Target, the SUKH-3 immunity protein of a toxin-antitoxin system from Allonocardiopsis opalescens: MSTSSTAVDELMDVLVAGGLISAEGVRGCTGDEVARMLATNPSVDPPQEYIDFLRRPGRGAGRVLRGTSIFYPESLEAHDGAIELAEVDVPDFRVRDRFFIGHHQGDIHHFFEKDDPRPWAYVEGKDRSVVESDSMSGLLRMDVESLRERERAARDRRRS

Starting design, a 64-residue minibinder: MKKKLELKKDKNGIYYVLIDGKEYIDLYVKENGYYLRGLSPEEFSKEETKELQKQFYKQLKKFQ

The two are predicted to dock like this:
């Protein structure tokens, strides 16, 4: 059986080849782990690129997106975290028709809207959710660009 | 003992964060909301993260 390269796979290959992430730092979910993640809300299908993410760097991508609860197994808590937000802190917060993928310590909730390939975020204290990127691979790419900018800035601060 | 966050701006206008004097380069996403990111749940508890988020917002206001 031939395999096809996804946008997520292509990005991870470039980052490993370029040395930003070690090969060991790209850790994927097994098929059972993917199924377990999808089962957190069986009524909403996340985009294919999210499934591609789970399979390739779903358990880790080195420093990329580090500190978000978007990685398995922390992501398993995302749906319940959104329910708790709606019950306790933000009564108008909609949980239905969303697939939650991260809940970074209760302050930031990451999700996909039904039939929408774009990752969204809600940050506690904000009055609305925002689109983070056009796609899951786009979100990863933006974080890589941000990380490289911050690394460059840190190197510049150390010059003296 | 409460961890201390410092939000700083370098000479080129780039924000960076120190927690107890240690720089966390991968902390900070600007465009879709200013929030403290890069705090691993394995390294920082939920309570610590909420406290550090509070410190972050307080210090961010000083730059407005």
């Amino acid at each position: 059986m031939s395999t096809s390269s996804t946008a997520v796979d292509e990005l991870m290959d470039v980052l490993v080849a370029g040395g930003l992430i070690s090969a060991e730092g790209v850790r994927g979910c097994t098929g059972d782990e993917v199924a377990r993640m999808l089962a957190t809300n069986p009524s909403v299908d996340p985009p294919q690129e999210y499934i591609d993410f789970l399979r390739r760097p779903g358990r880790g991508a080195g420093r990329v997106l580090r500190g978000t609860s978007i990685f398995y197994p922390e992501s398993l808590e995302a749906h319940d975290g959104a329910i708790e937000l709606a019950e306790v802190d933000v009564p108008d917060f909609r949980v239905r028709d969303r697939f939650f993928i991260g809940h970074h310590q209760g302050d930031i909730h990451h999700f996909f809207e039904k039939d929408d390939p774009r990752p969204w975020a809600y940050v506690e204290g904000k009055d609305r959710s925002v689109v983070e990127s056009d796609s899951m691979s786009g979100l990863l790419r933006m974080d890589v660009e941000s990380l490289r900018e911050r690394e460059r800035a840190a190197r510049d601060r150390r010059r003296s | 003992m409460k961890k201390k966050l410092e939000l700083k701006k370098d000479k080129n206008g780039i924000y960076y964060v120190l927690i107890d004097g240690k720089e966390y380069i991968d902390l900070y996403v600007k465009e879709n909301g200013y929030y403290l990111r890069g705090l691993s749940p394995e390294e920082f508890s939920k309570e610590e993260t909420k406290e550090l988020q509070k410190q972050f917002y307080k210090q961010l206001k000083k730059f407005q």

The target site spanned a helical stretch from Leu139 to Arg157, strands bearing His104, Asp107 and Ile108, and loops including Arg66 and Thr68. Initially, binder Asp10, Tyr16 and Glu23 surrounded target Arg157, while binder Arg37 paired with target Asp143. All structures and outcomes described here were computed, and none was measured. Substituted residues belong to the binder, and their contact partners to the target.

Trial 1 introduced E23W+N32M. Glu23 had formed a salt bridge with Arg157, whereas Asn32 had no stable partner. The variant came out behind the starting design in the prediction and could not be placed reliably on the target. Losing the acid may have mattered, but neither substitution was isolated.

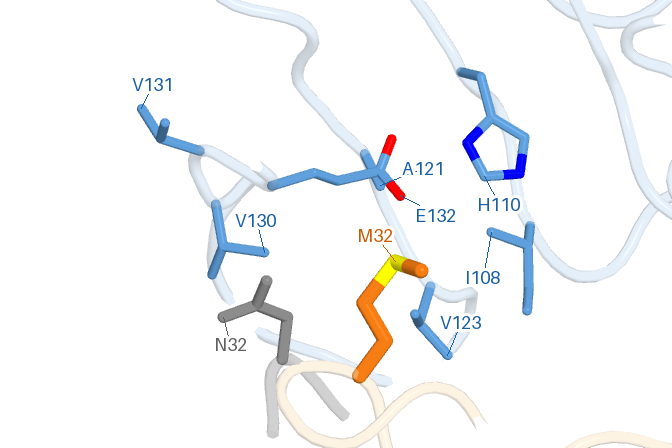
N32M near target Ile108, Val123 and Val130, with the old side chain in gray, the new one in orange and target residues in blue. Only one of the repeated predictions is pictured each time, with dashes for its possible hydrogen bonds; the text counts only contacts that most of the models share.

Trial 2 combined D10A+Y35F. Asp10 had paired with Arg157, and Tyr35 had rested against Ile108 and Val123. The prediction put this variant behind, with its placement uncertain. Removal of the carboxylate, the hydroxyl or both could have been responsible.

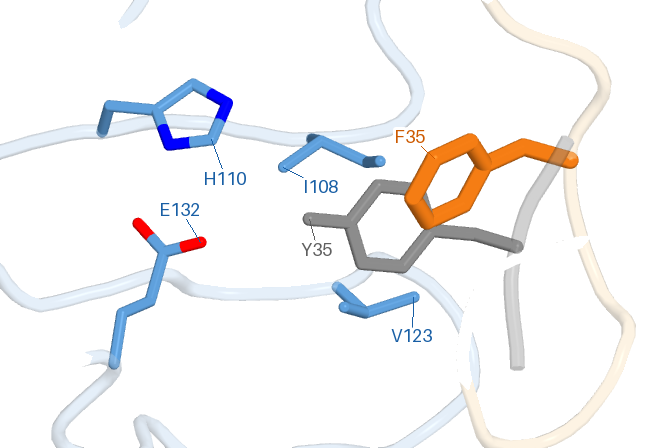
Y35F with target Ile108, His110, Val123 and Glu132.

In trial 3, E23L+Y35F altered the Glu23 bridge to Arg157 and the ring beside Ile108 and Val123. It came out behind in the prediction. No dependable binding mode emerged, possibly because both replacements gave up polar groups.

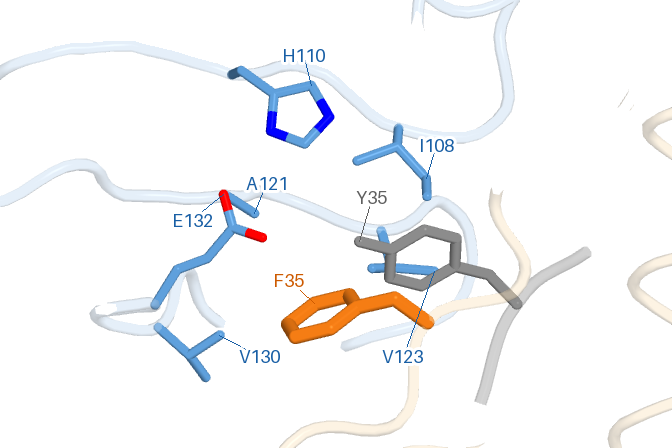
Y35F with target Ile108, Val123 and Glu132, among others.

Trial 4 tested G38T, at a loop glycine that grazed Arg66 and Gly67. It came out about level in the prediction and was not retained. Threonine made no lasting contact, suggesting little to gain here.

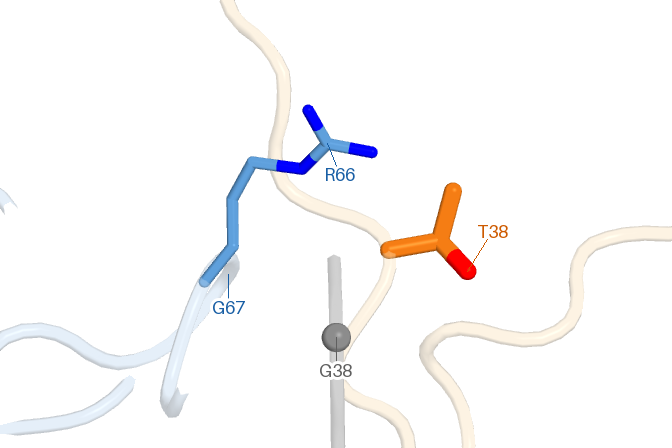
G38T with target Arg66 and Gly67.

D10P+K46E, in trial 5, replaced the acid bridging to Arg157 and a helical lysine with no regular partner. The pair fell behind in the prediction, without a trustworthy placement. Proline removed a charge and may also have distorted its strand, although Glu46 could have contributed.

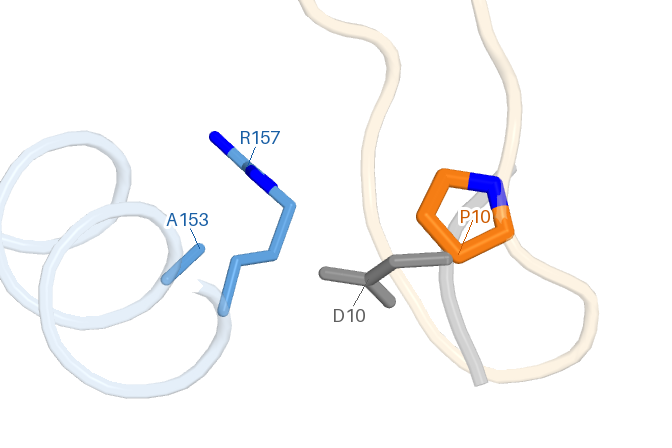
D10P with target Ala153 and Arg157.

Trial 6 made G33P, in a loop where glycine had no persistent contact. The design came out ahead in the prediction and became the running best. Pro33 lay against Ala121, Val123 and Val130, and binder Leu39 gained contact with His104. The proline ring probably suited this nonpolar patch while also stiffening the loop.

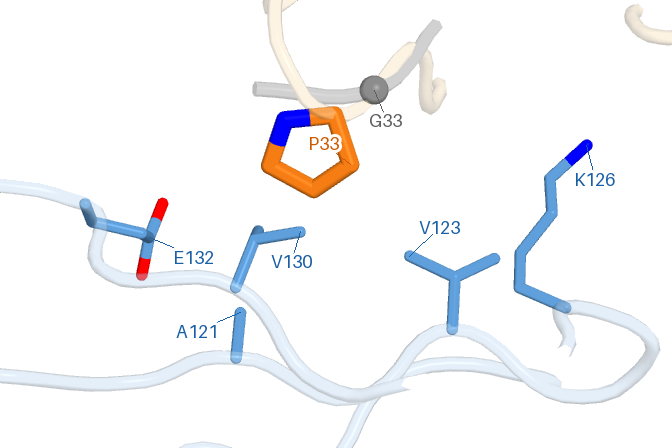
G33P with target Ala121, Val123, Lys126, Val130 and Glu132.

Trial 7 added S40T+Q53R. Ser40 had brushed Gly67, and Gln53 had leaned on Asp107. The prediction placed the pair ahead, and both substitutions entered the running best. Thr40 met Arg66, while Arg53 formed a salt bridge with Asp107 and hydrogen-bonded to His104, including its backbone. Arginine's reach and charge offered a plausible explanation, though the contributions were not separated.

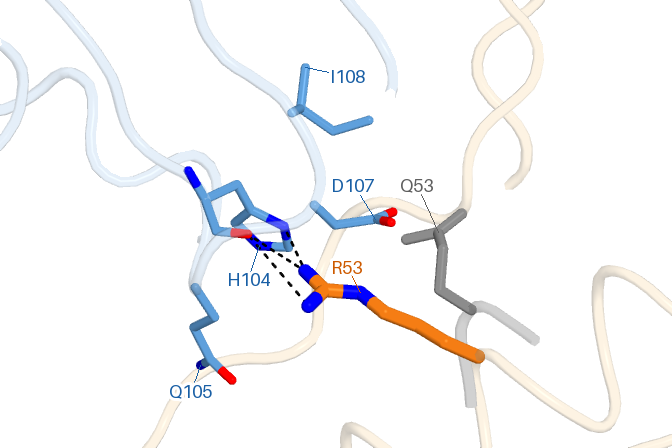
Q53R with target His104, Gln105, Asp107 and Ile108.

In trial 8, P33G+E43Q replaced the proline on the nonpolar patch and a glutamate paired with Arg66. The result was far behind in the prediction. Neither new residue held a contact. Binder Arg37 also lost a salt bridge to Glu132 and approached the similarly charged Arg150, and binder Arg53 lost its bond to the His104 backbone. The interface seemed to have shifted after losing both nonpolar contact and a charge pair.

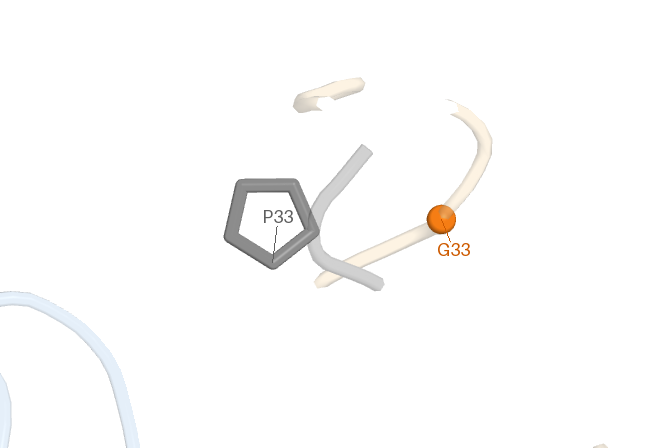
P33G with the old binder superposed on the new pose, and no target residue near enough to draw.

Trial 9 examined E42L, at a loop glutamate that only skimmed Arg66. This variant came out far behind in the prediction and could not be positioned with confidence. So faint a contact did not explain the drop, although an acid may have helped near this basic loop.

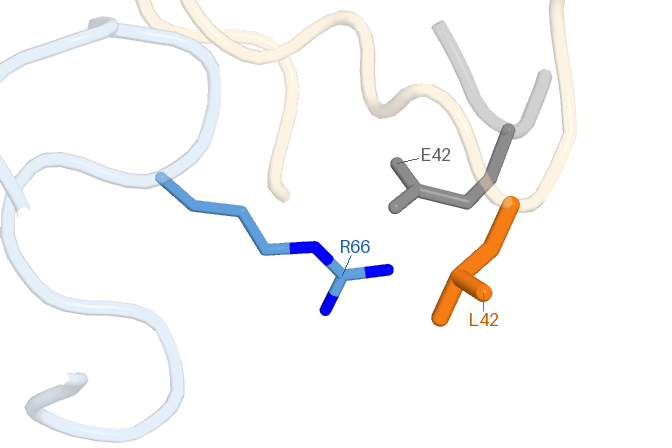
E42L with target Arg66.

Trial 10 introduced Y28W, where tyrosine had hydrogen-bonded to Asp143 and lain against Arg150. The prediction left it behind the running best. Tryptophan kept the Arg150 contact but not the hydrogen bond. Binder Ile25 traded its Arg150 interactions for contact with Ala154, and binder Arg37 lost Glu132. The larger ring, lacking a hydroxyl, probably fitted this polar spot less well.

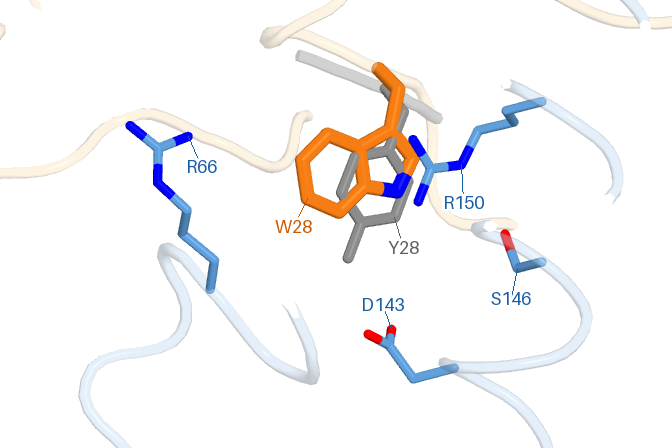
Y28W with target Arg66, Asp143, Ser146 and Arg150.

E23Y+L36H followed in trial 11. Glu23 had bridged to Arg157, and Leu36 had lightly touched His104. The variant landed far behind in the prediction, with no reliable placement. The missing charge pair or a poorly accommodated histidine in the strand could have been the cause.

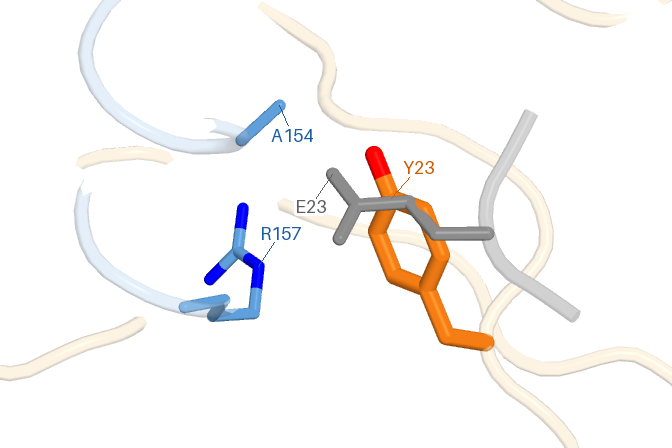
E23Y with target Ala154 and Arg157.

Trial 12 combined R37W+Y57V. Arg37 had contacted Thr68 and bridged to Glu132 and Asp143, while Tyr57 had hydrogen-bonded to Asp107. In the prediction, the pair came out far behind. Trp37 lay against Thr68 and His110, Val57 had no partner, and binder Arg53 loosened from His104. New contacts elsewhere, from binder Tyr35 to Asp107 and Thr49 to Gln105, apparently did not make up for the lost bonds to the target's acids.

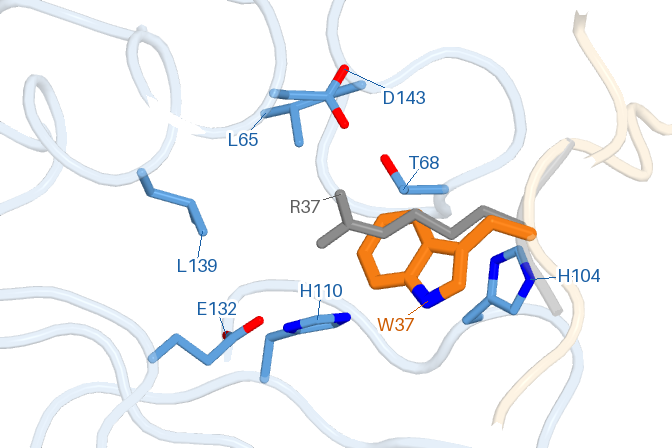
R37W with target Thr68, His110, Glu132 and Asp143, among others.

Trial 13 made L27V+K46A, at positions that had not consistently touched the target. The design came out ahead in the prediction, and both substitutions joined the running best. Val27 remained out of contact, and Ala46 just reached Gln105. Binder Ile25 exchanged its side-chain contacts with Arg150 and Glu151 for Ala154, and binder Thr49 left Gln105. These small rearrangements did not clearly explain the gain.

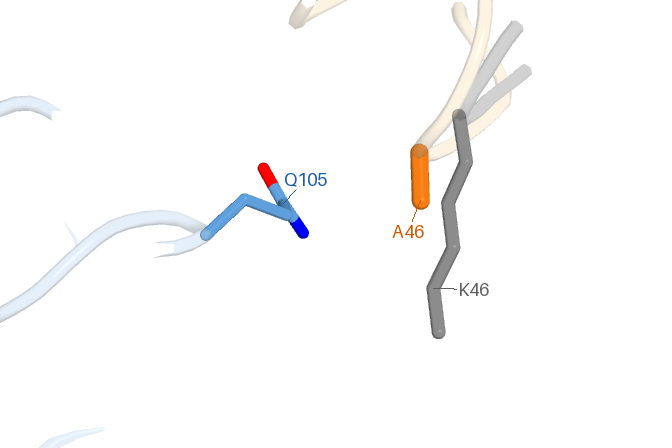
K46A with target Gln105.

Trial 14 tested Y35R. By then, Tyr35 lay against Ile108, His110 and Glu132 and hydrogen-bonded to the last of these. The prediction put arginine far behind. It kept Ile108 and formed a salt bridge with Glu132, but lost His110. Binder Ile14 and Ile25 also lost contacts along the target helix, despite gains from binder Asp26 to Arg66 and Pro33 to Lys126. A charge pair apparently could not replace the combination of ring and hydroxyl.

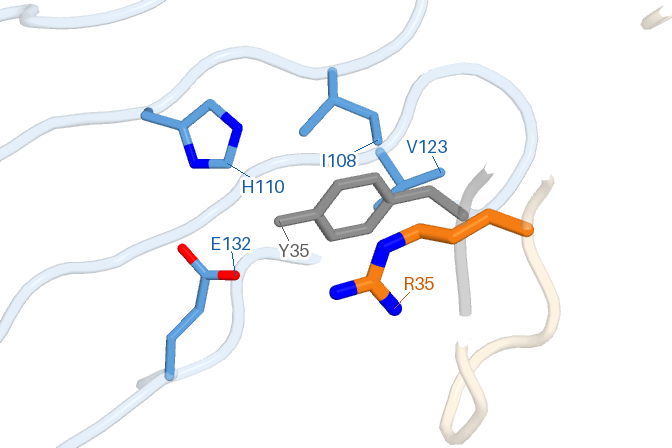
Y35R with target Ile108, His110, Val123 and Glu132.

In trial 15, L39I+T40S changed a leucine whose backbone hydrogen-bonded to His104 and the threonine against Arg66. This pair finished far behind in the prediction. Ile39 lost that bond and merely grazed Gly67, while Ser40 hardly reached Arg66. Binder Tyr28 and Pro33 also lost contact area with Asp143 and Glu132, respectively. Altered branching, the missing methyl or both may have unsettled the loop.

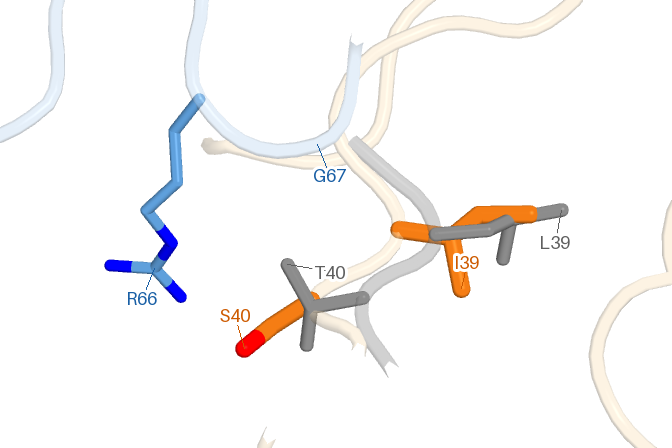
L39I+T40S with target Arg66 and Gly67.

Trial 16 combined E23D+Y35Q, changing the acid paired with Arg157 and the tyrosine against Ile108, His110 and Glu132. It came out far behind in the prediction. Asp23 preserved the salt bridge, but Gln35 retained only Ile108. Binder Ile14 left the target helix, and binder Ile25 lost its backbone bond to Arg150. The resemblance to Y35R implicated the missing tyrosine, without excluding an effect of the shorter acid.

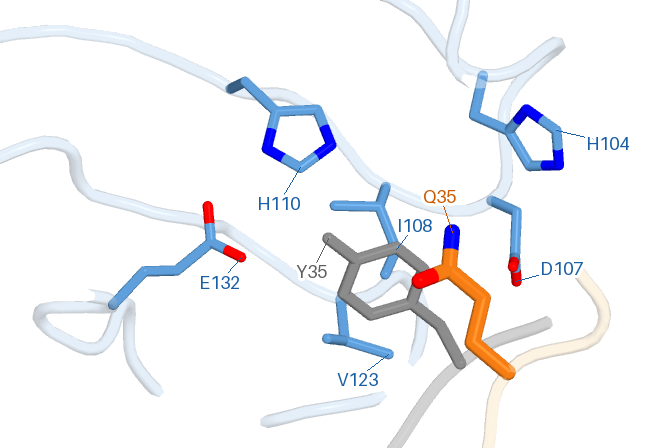
Y35Q with target Ile108, His110 and Glu132, among others.

The best design overall came from trial 13 and carried L27V+G33P+S40T+K46A+Q53R. It came out far ahead of the starting design in the prediction, with a confidently modelled interface.

Final design: MKKKLELKKDKNGIYYVLIDGKEYIDVYVKENPYYLRGLTPEEFSAEETKELRKQFYKQLKKFQ

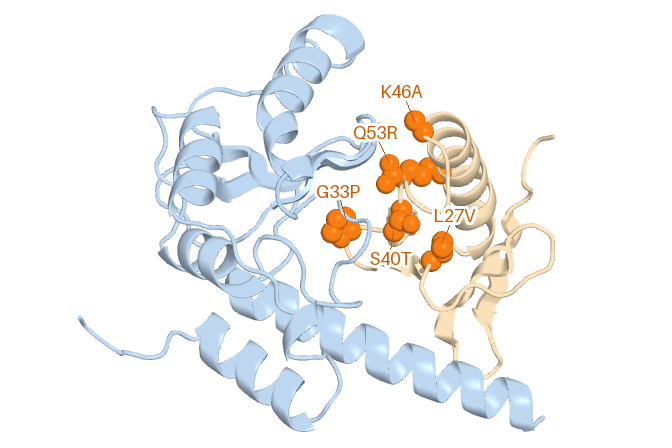
The final complex, with the target in pale blue, the binder in pale orange and side chains differing from the start as orange spheres.

Against this target, the predictions favored binder Pro33 on the Val123 and Val130 patch, Tyr35 across Ile108, His110 and Glu132, and Tyr28 between Asp143 and Arg150. They also favored keeping the acidic binder Glu42 near target Arg66. Paired substitutions gave less direct support for binder acids at 10 and 23 facing Arg157, Arg37 bridging Glu132 and Asp143, Arg53 and Tyr57 engaging Asp107, and Leu39 and Thr40 beside His104 and Arg66. The small residues at binder positions 27 and 46 were favored together, for unclear reasons. The predictions argued against exchanging these charged or hydrogen-bonding side chains for nonpolar ones, and against giving up the tyrosine at 35, even for a new salt bridge.